Q: What is the target?

A: It is a DUF1877 family protein from Cellulosimicrobium. The site combines its N-terminus with helix, strand and loop surfaces.

Q: Here is the target sequence: MGILTDYFAAPDDTRAATAAALGPDSPDPLTSQPAFATVELKGIDPFVVAGTLTSLLTDRPYAEVTADARHGSLVATAGDEGPWVVSVTDTLVGALAGATPAALDEVAVRWAATEELEGSDPADLADALHRLSALCARADDAGHRLYCWTSL

And here is the starting minibinder, 93 residues long: SKEKEKILKQLKKQKKFLKAAIKKAEEKKKEELLNYAKRLLFLQRYFYDWVANGLPGAIQNYKIFAKMMKYFFEKFMEEFPNFPFTEDELFNN

This is the structural model for those sequences.
């Protein structure tokens, strides 16, 4: 029993919304390529866990970073029971894209120590951060934004 | 608003359920249910604060949390069918 949380880059909310039914990693029927650049994560929810990550990366209070209008805001749903697409803040994208590898490794240790991630291996979280950082860097280069596809 | 008050009542009852579910899952060593309930309890705190403070999109995004709660409730009650909570009190008060 786990929550799927796939983070992906898209040009805007309208294009991100098209990922809701089949997921962002599904092949585009016209090109046969994945529709969106995606990092598949499990249990890294775009609300609390992403909020503490943003706070750790920016040294800003959790309450401040989670008050951003894009933080976890619903973009689309495929139905009453999901899946859902929610937006990710530009603050988090910028912080991940700009972080050095050493900073990501240090943050991963702190992130693993949070109550909501009890039992997580810091090395697994560091791998997730490096993959997210690369995705965020690509999104910044393309003028894209980040989203999270969530499924039960 | 009336919808906000209704949602906050649901979130309070869901918190009570999650705390009881954590205790039961710990007692019966149901690791997967325990971990899911703990994650939902952290999310409940976030969504409660979001709705209570009137932040943009809070009511719409509560619908996401409510579905996660309903999925967990169904799985938990399959394991513990006599657990003393009902769907109505958690979602339809």

What kind of evidence do we have?

A: Every structure, and every gain, loss or lack of change in binding, is a computed estimate rather than a measurement.

Q: Binder Asn61, in helix 3, hydrogen-bonds to the backbone of target Gly72 and Leu74 and rests against Ser73. What does p.Asn61Val do to binding?

A: It is predicted to impair binding severely, so the starting design remains the parent, the best so far on which each mutant is built. No reliable pose emerges, probably because valine's side chain cannot form those hydrogen bonds.

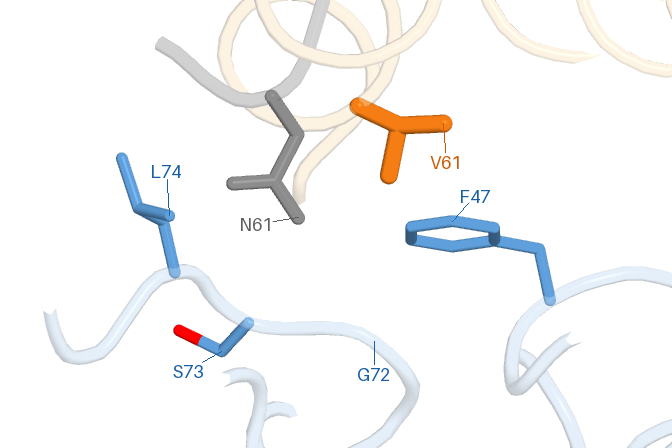
Binder p.Asn61Val near target Phe47, Gly72, Ser73 and Leu74, with the old side chain gray, the new one orange and target residues blue. Throughout, dashed lines are the polar contacts of just the one model drawn; a bond that most other predictions lack is treated as absent in the text.

Q: Binder Phe47, in helix 2, meets the target's own Phe47. Is p.Phe47Leu better, worse or equivalent?

A: A far worse binder, by prediction. The mutant cannot be placed with confidence, which suggests that leucine's hydrophobicity does not replace contact between aromatic rings.

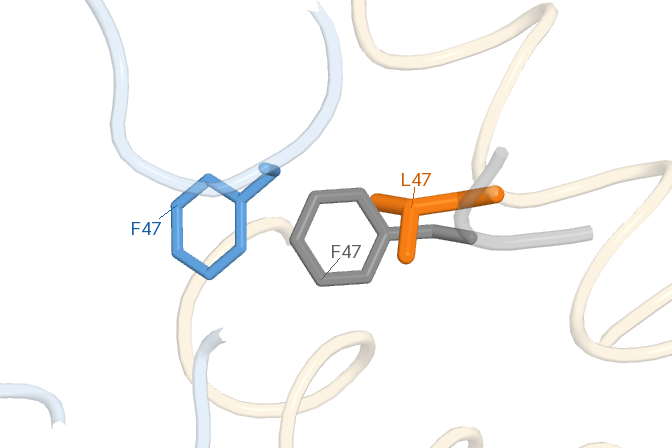
Binder p.Phe47Leu beside target Phe47.

Q: Binder Ile64, in helix 3, nestles against target Phe47, Leu74 and Trp84. Is the effect of p.Ile64Glu on affinity positive, negative or null?

A: Strongly negative, as computed. There is no dependable pose, and burying a carboxylate among hydrophobic side chains is the likely cost.

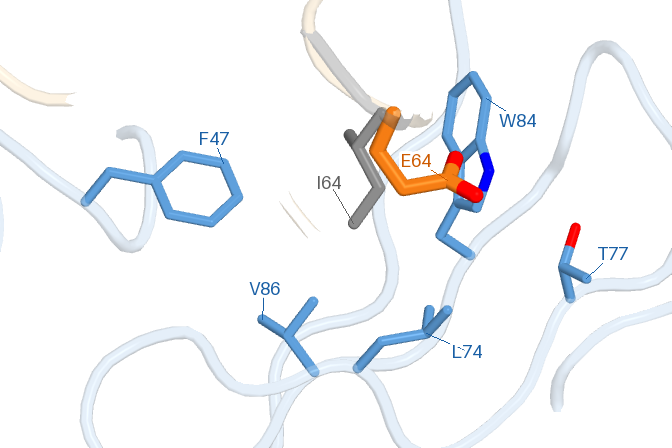
Binder p.Ile64Glu laid onto the parent's pose, with target Phe47, Leu74, Thr77, Trp84 and Val86.

Q: Back at binder Asn61, bonded to the backbone of target Gly72 and Leu74, explain what p.Asn61Tyr does.

A: It greatly impairs predicted binding and leaves the pose uncertain. Tyrosine can hydrogen-bond, but its hydroxyl presumably lies too far out to replace the short amide.

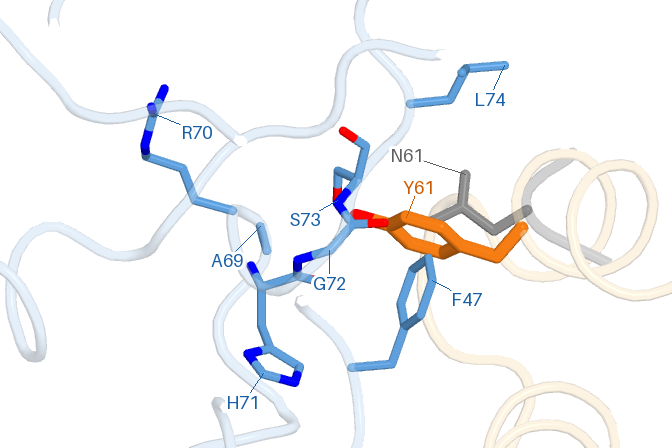
Binder p.Asn61Tyr laid onto the parent's pose, with target Phe47 and Ala69 through Leu74.

Q: Binder Gln60, in helix 3, leans on target Leu74. How does p.Gln60Phe rate?

A: It is expected to be a worse binder. A bulky ring may fit poorly here, though without a trustworthy pose the contacts cannot say.

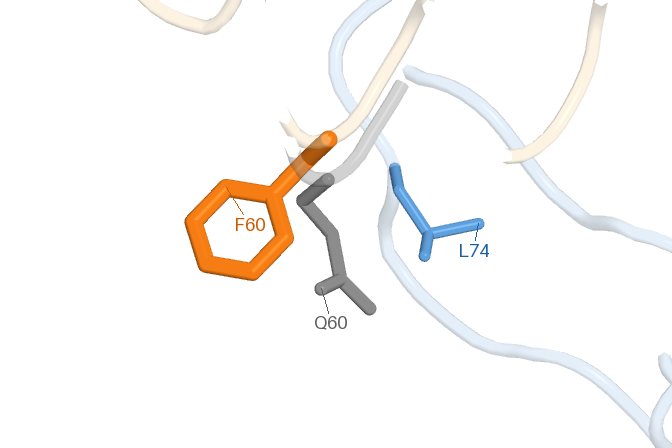
Binder p.Gln60Phe beside target Leu74.

Q: Binder Leu55, in a loop, only grazes target Ala67. Which way does p.Leu55Gln move affinity, if at all?

A: The predicted effect is strongly positive, and this mutant becomes the parent. Gln55 holds no consistent target contact here, so contacts do not explain the gain. A polar side chain may suit a largely exposed loop better.

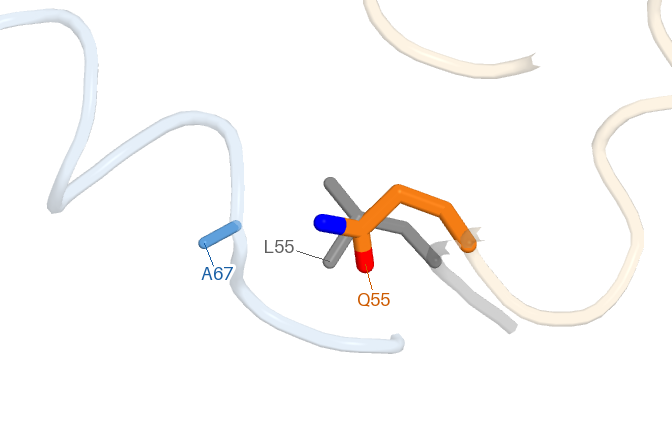
Binder p.Leu55Gln beside target Ala67.

Q: In this parent, binder Arg39 of helix 2 hydrogen-bonds to the backbone of target Gly43 and Glu116. What does p.Arg39Lys do?

A: It impairs modelled binding. Lysine keeps the charge but merely brushes target Gly43, suggesting that arginine's longer, branched tip is needed to reach the backbone.

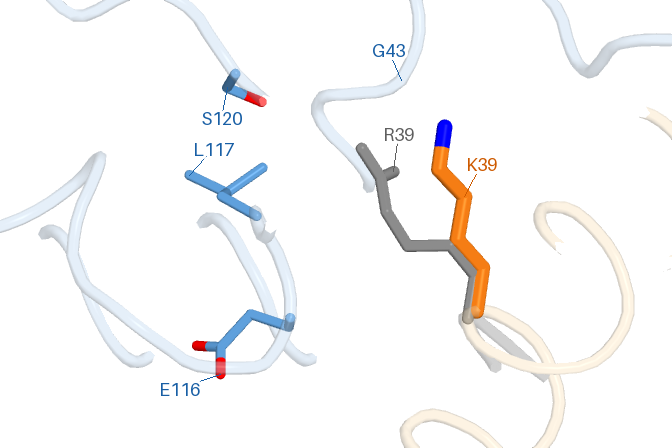
Binder p.Arg39Lys with target Gly43, Glu116, Leu117 and Ser120.

Q: Evaluate p.Arg39Glu, at that same backbone-bonding arginine: better, worse or equivalent?

A: Much worse, in the prediction. Glu39 lies against target Met1 instead. Binder Lys67 loses its salt bridge to target Glu81, and binder Tyr71 and Lys75 leave target Met1. Glutamate cannot donate arginine's hydrogen bonds, and its charge probably suits this acidic area poorly.

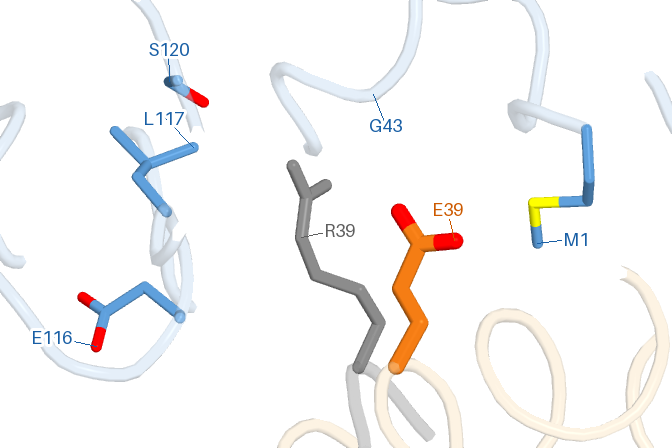
Binder p.Arg39Glu with target Met1, Gly43, Glu116, Leu117 and Ser120.

Q: Binder Phe42, in helix 2, contacts target Val48, Glu115 and Glu116. Is p.Phe42Trp positive, negative or null for affinity?

A: Essentially null, as computed, so the parent keeps phenylalanine. Tryptophan touches the same residues, and its larger ring apparently fits without adding anything useful.

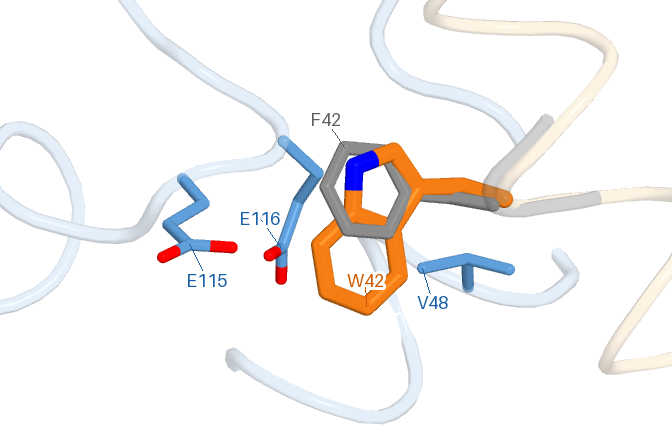
Binder p.Phe42Trp with target Val48, Glu115 and Glu116.

Q: Binder Asn61 still bonds to the backbone of target Gly72 and Leu74. Explain what p.Asn61Leu does.

A: It sharply impairs predicted binding. Leu61 sits against target Phe47 and Leu74 without the hydrogen bonds. Other contacts shift, including a new salt bridge from binder Lys63 to target Asp80, but do not compensate. As with valine and tyrosine, losing the amide seems decisive.

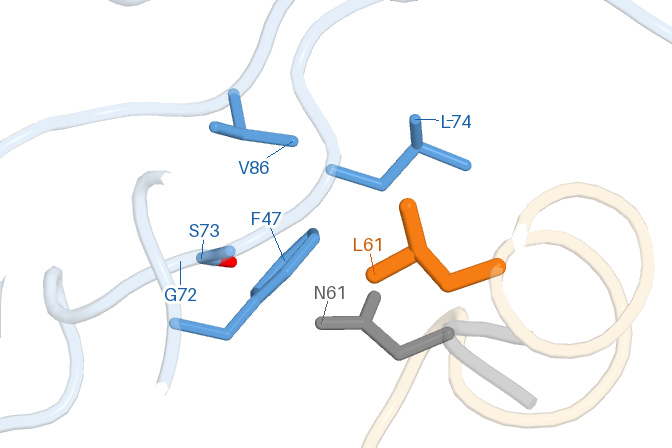
Binder p.Asn61Leu with target Phe47, Gly72, Ser73, Leu74 and Val86.

Q: Binder Lys67, in helix 3, touches target Asp80 and Trp84 and forms a salt bridge with Glu81. How does p.Lys67Gly compare with the parent?

A: It is a better binder by prediction and becomes the parent, retaining Gln55. Gly67 only skims target Asp80, Glu81, Trp84 and Leu152. Binder Met68 now reaches target Trp84, and binder Arg39 pairs with target Asp45. However, binder Glu74 nears the like-charged target Glu81, and binder Tyr36, Tyr71 and Lys75 lose target Met1. Removing the long side chain may let the helix settle differently, but glycine usually destabilizes helices and the cause is unclear.

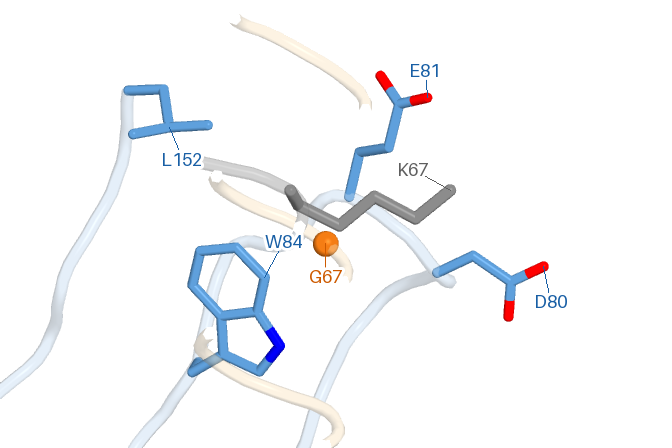
Binder p.Lys67Gly with target Asp80, Glu81, Trp84 and Leu152.

Q: Binder Leu43, in helix 2, rests on target Asp45 and Phe47. Is the effect of p.Leu43Glu positive, negative or null?

A: About null for predicted affinity, and leucine stays. Glu43 touches target Val48 and lies near the negative Asp45. Binder Arg39 loses its links to target Asp45 and Glu116, while binder Glu32 and Tyr36 gain contact with target Met1. Such shifts may offset one another.

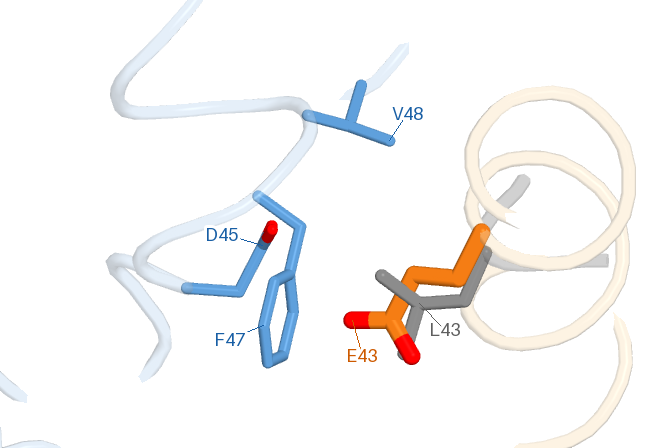
Binder p.Leu43Glu with target Asp45, Phe47 and Val48.

Q: Binder Tyr46, in helix 2, lies against target Phe47, Val48 and His71. What does p.Tyr46Phe do to binding?

A: It leaves modelled binding roughly unchanged and is not carried forward. Phenylalanine keeps those contacts and adds target Thr66, so the hydroxyl appears dispensable.

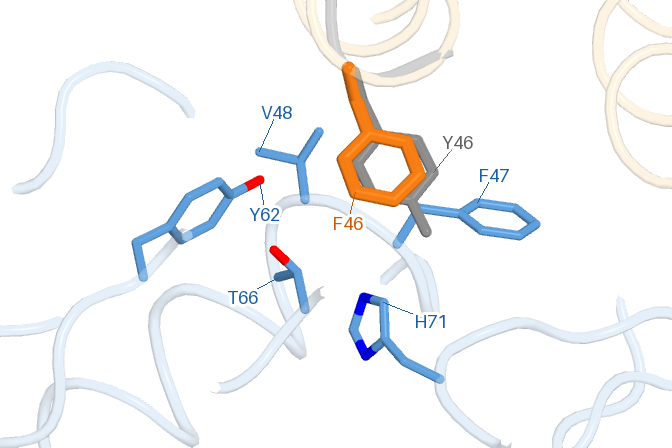
Binder p.Tyr46Phe with target Phe47, Val48, Tyr62, Thr66 and His71.

Q: Binder Phe47 still meets target Phe47. Is p.Phe47Gln better, worse or equivalent?

A: A far worse binder, as predicted. Gln47 makes no lasting target contact, although binder Tyr36 picks up target Leu152. Together with the leucine mutant, this points to a need for the aromatic ring.

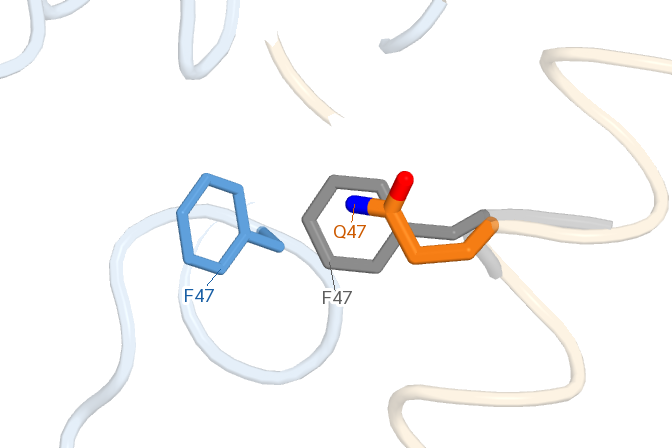
Binder p.Phe47Gln beside target Phe47.

Q: Binder Tyr36, in helix 2, touches target Gly2 and Ile3 and hydrogen-bonds to the Gly2 backbone. What is the effect of p.Tyr36Phe on affinity?

A: Positive, by computation, making this the parent. Phe36 gives up the hydrogen bond but covers target Met1, Gly2 and Ile3. Binder Leu33 gains target Met1 and binder Tyr46 gains target Thr66, while binder Arg39 settles against target Gly43 and loses its bond to Glu116. The target's N-terminus may prefer a plain hydrophobic ring.

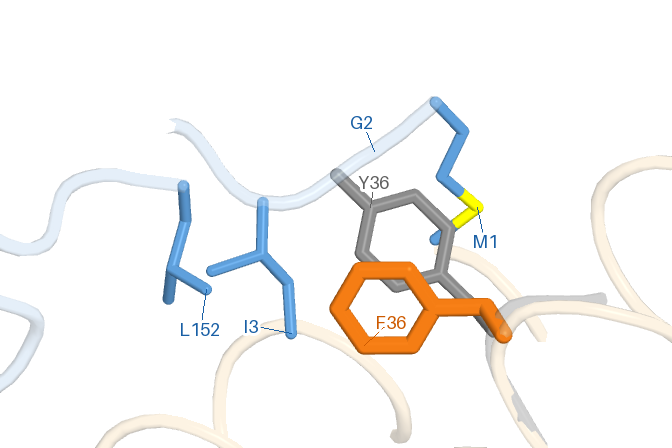
Binder p.Tyr36Phe with target Met1, Gly2, Ile3 and Leu152.

Q: Binder Gln60 now has only glancing contact with target Leu74. Explain what p.Gln60Glu does.

A: It leaves predicted binding about the same, so glutamine stays. Glu60 rests against target Leu74, and its similar size and polarity may explain why it is tolerated where phenylalanine is not.

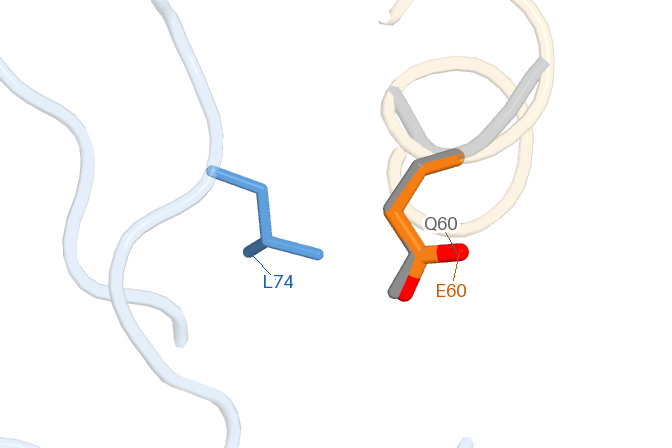
Binder p.Gln60Glu beside target Leu74.

Q: Which design ranks highest overall?

A: The one with the substitutions p.Tyr36Phe, p.Leu55Gln and p.Lys67Gly. It is predicted to bind far better than the start, with a confidently modelled interface. Its sequence is: SKEKEKILKQLKKQKKFLKAAIKKAEEKKKEELLNFAKRLLFLQRYFYDWVANGQPGAIQNYKIFAGMMKYFFEKFMEEFPNFPFTEDELFNN

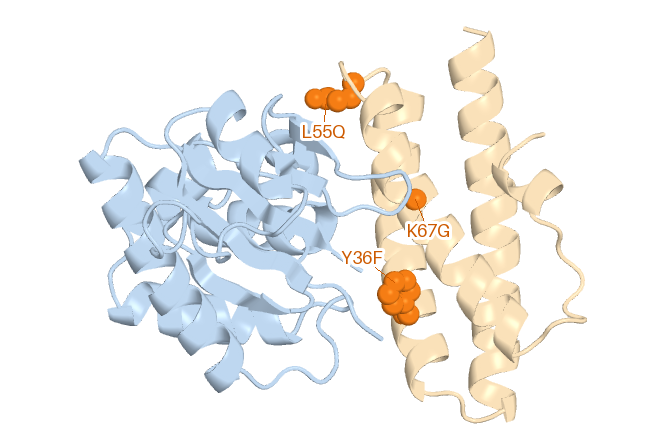
The final complex, with the target pale blue, the binder pale orange and side chains that differ from the start as orange spheres.

Q: So what does this target want from a binder?

A: The predictions favor a hydrophobic center, with binder Phe47 against target Phe47 and binder Ile64 against target Phe47, Leu74 and Trp84. Around it they favor side chains that hydrogen-bond to the target's backbone: binder Asn61 to target Gly72 and Leu74, and binder Arg39 to target Gly43, with a salt bridge to Asp45.

They also prefer phenylalanine over tyrosine at binder position 36, glycine over lysine at 67, and glutamine over leucine at 55, which in the final model hydrogen-bonds to the backbone of target Ala67. Binder positions 42 and 46 each accept another aromatic ring, and 43 and 60 accept glutamate, without clear gain.

On the binder, the predictions argue against replacing Asn61 with hydrophobic or bulky residues, removing the ring at 47, burying an acid at 64, placing phenylalanine at 60, or exchanging Arg39 for glutamate or even lysine.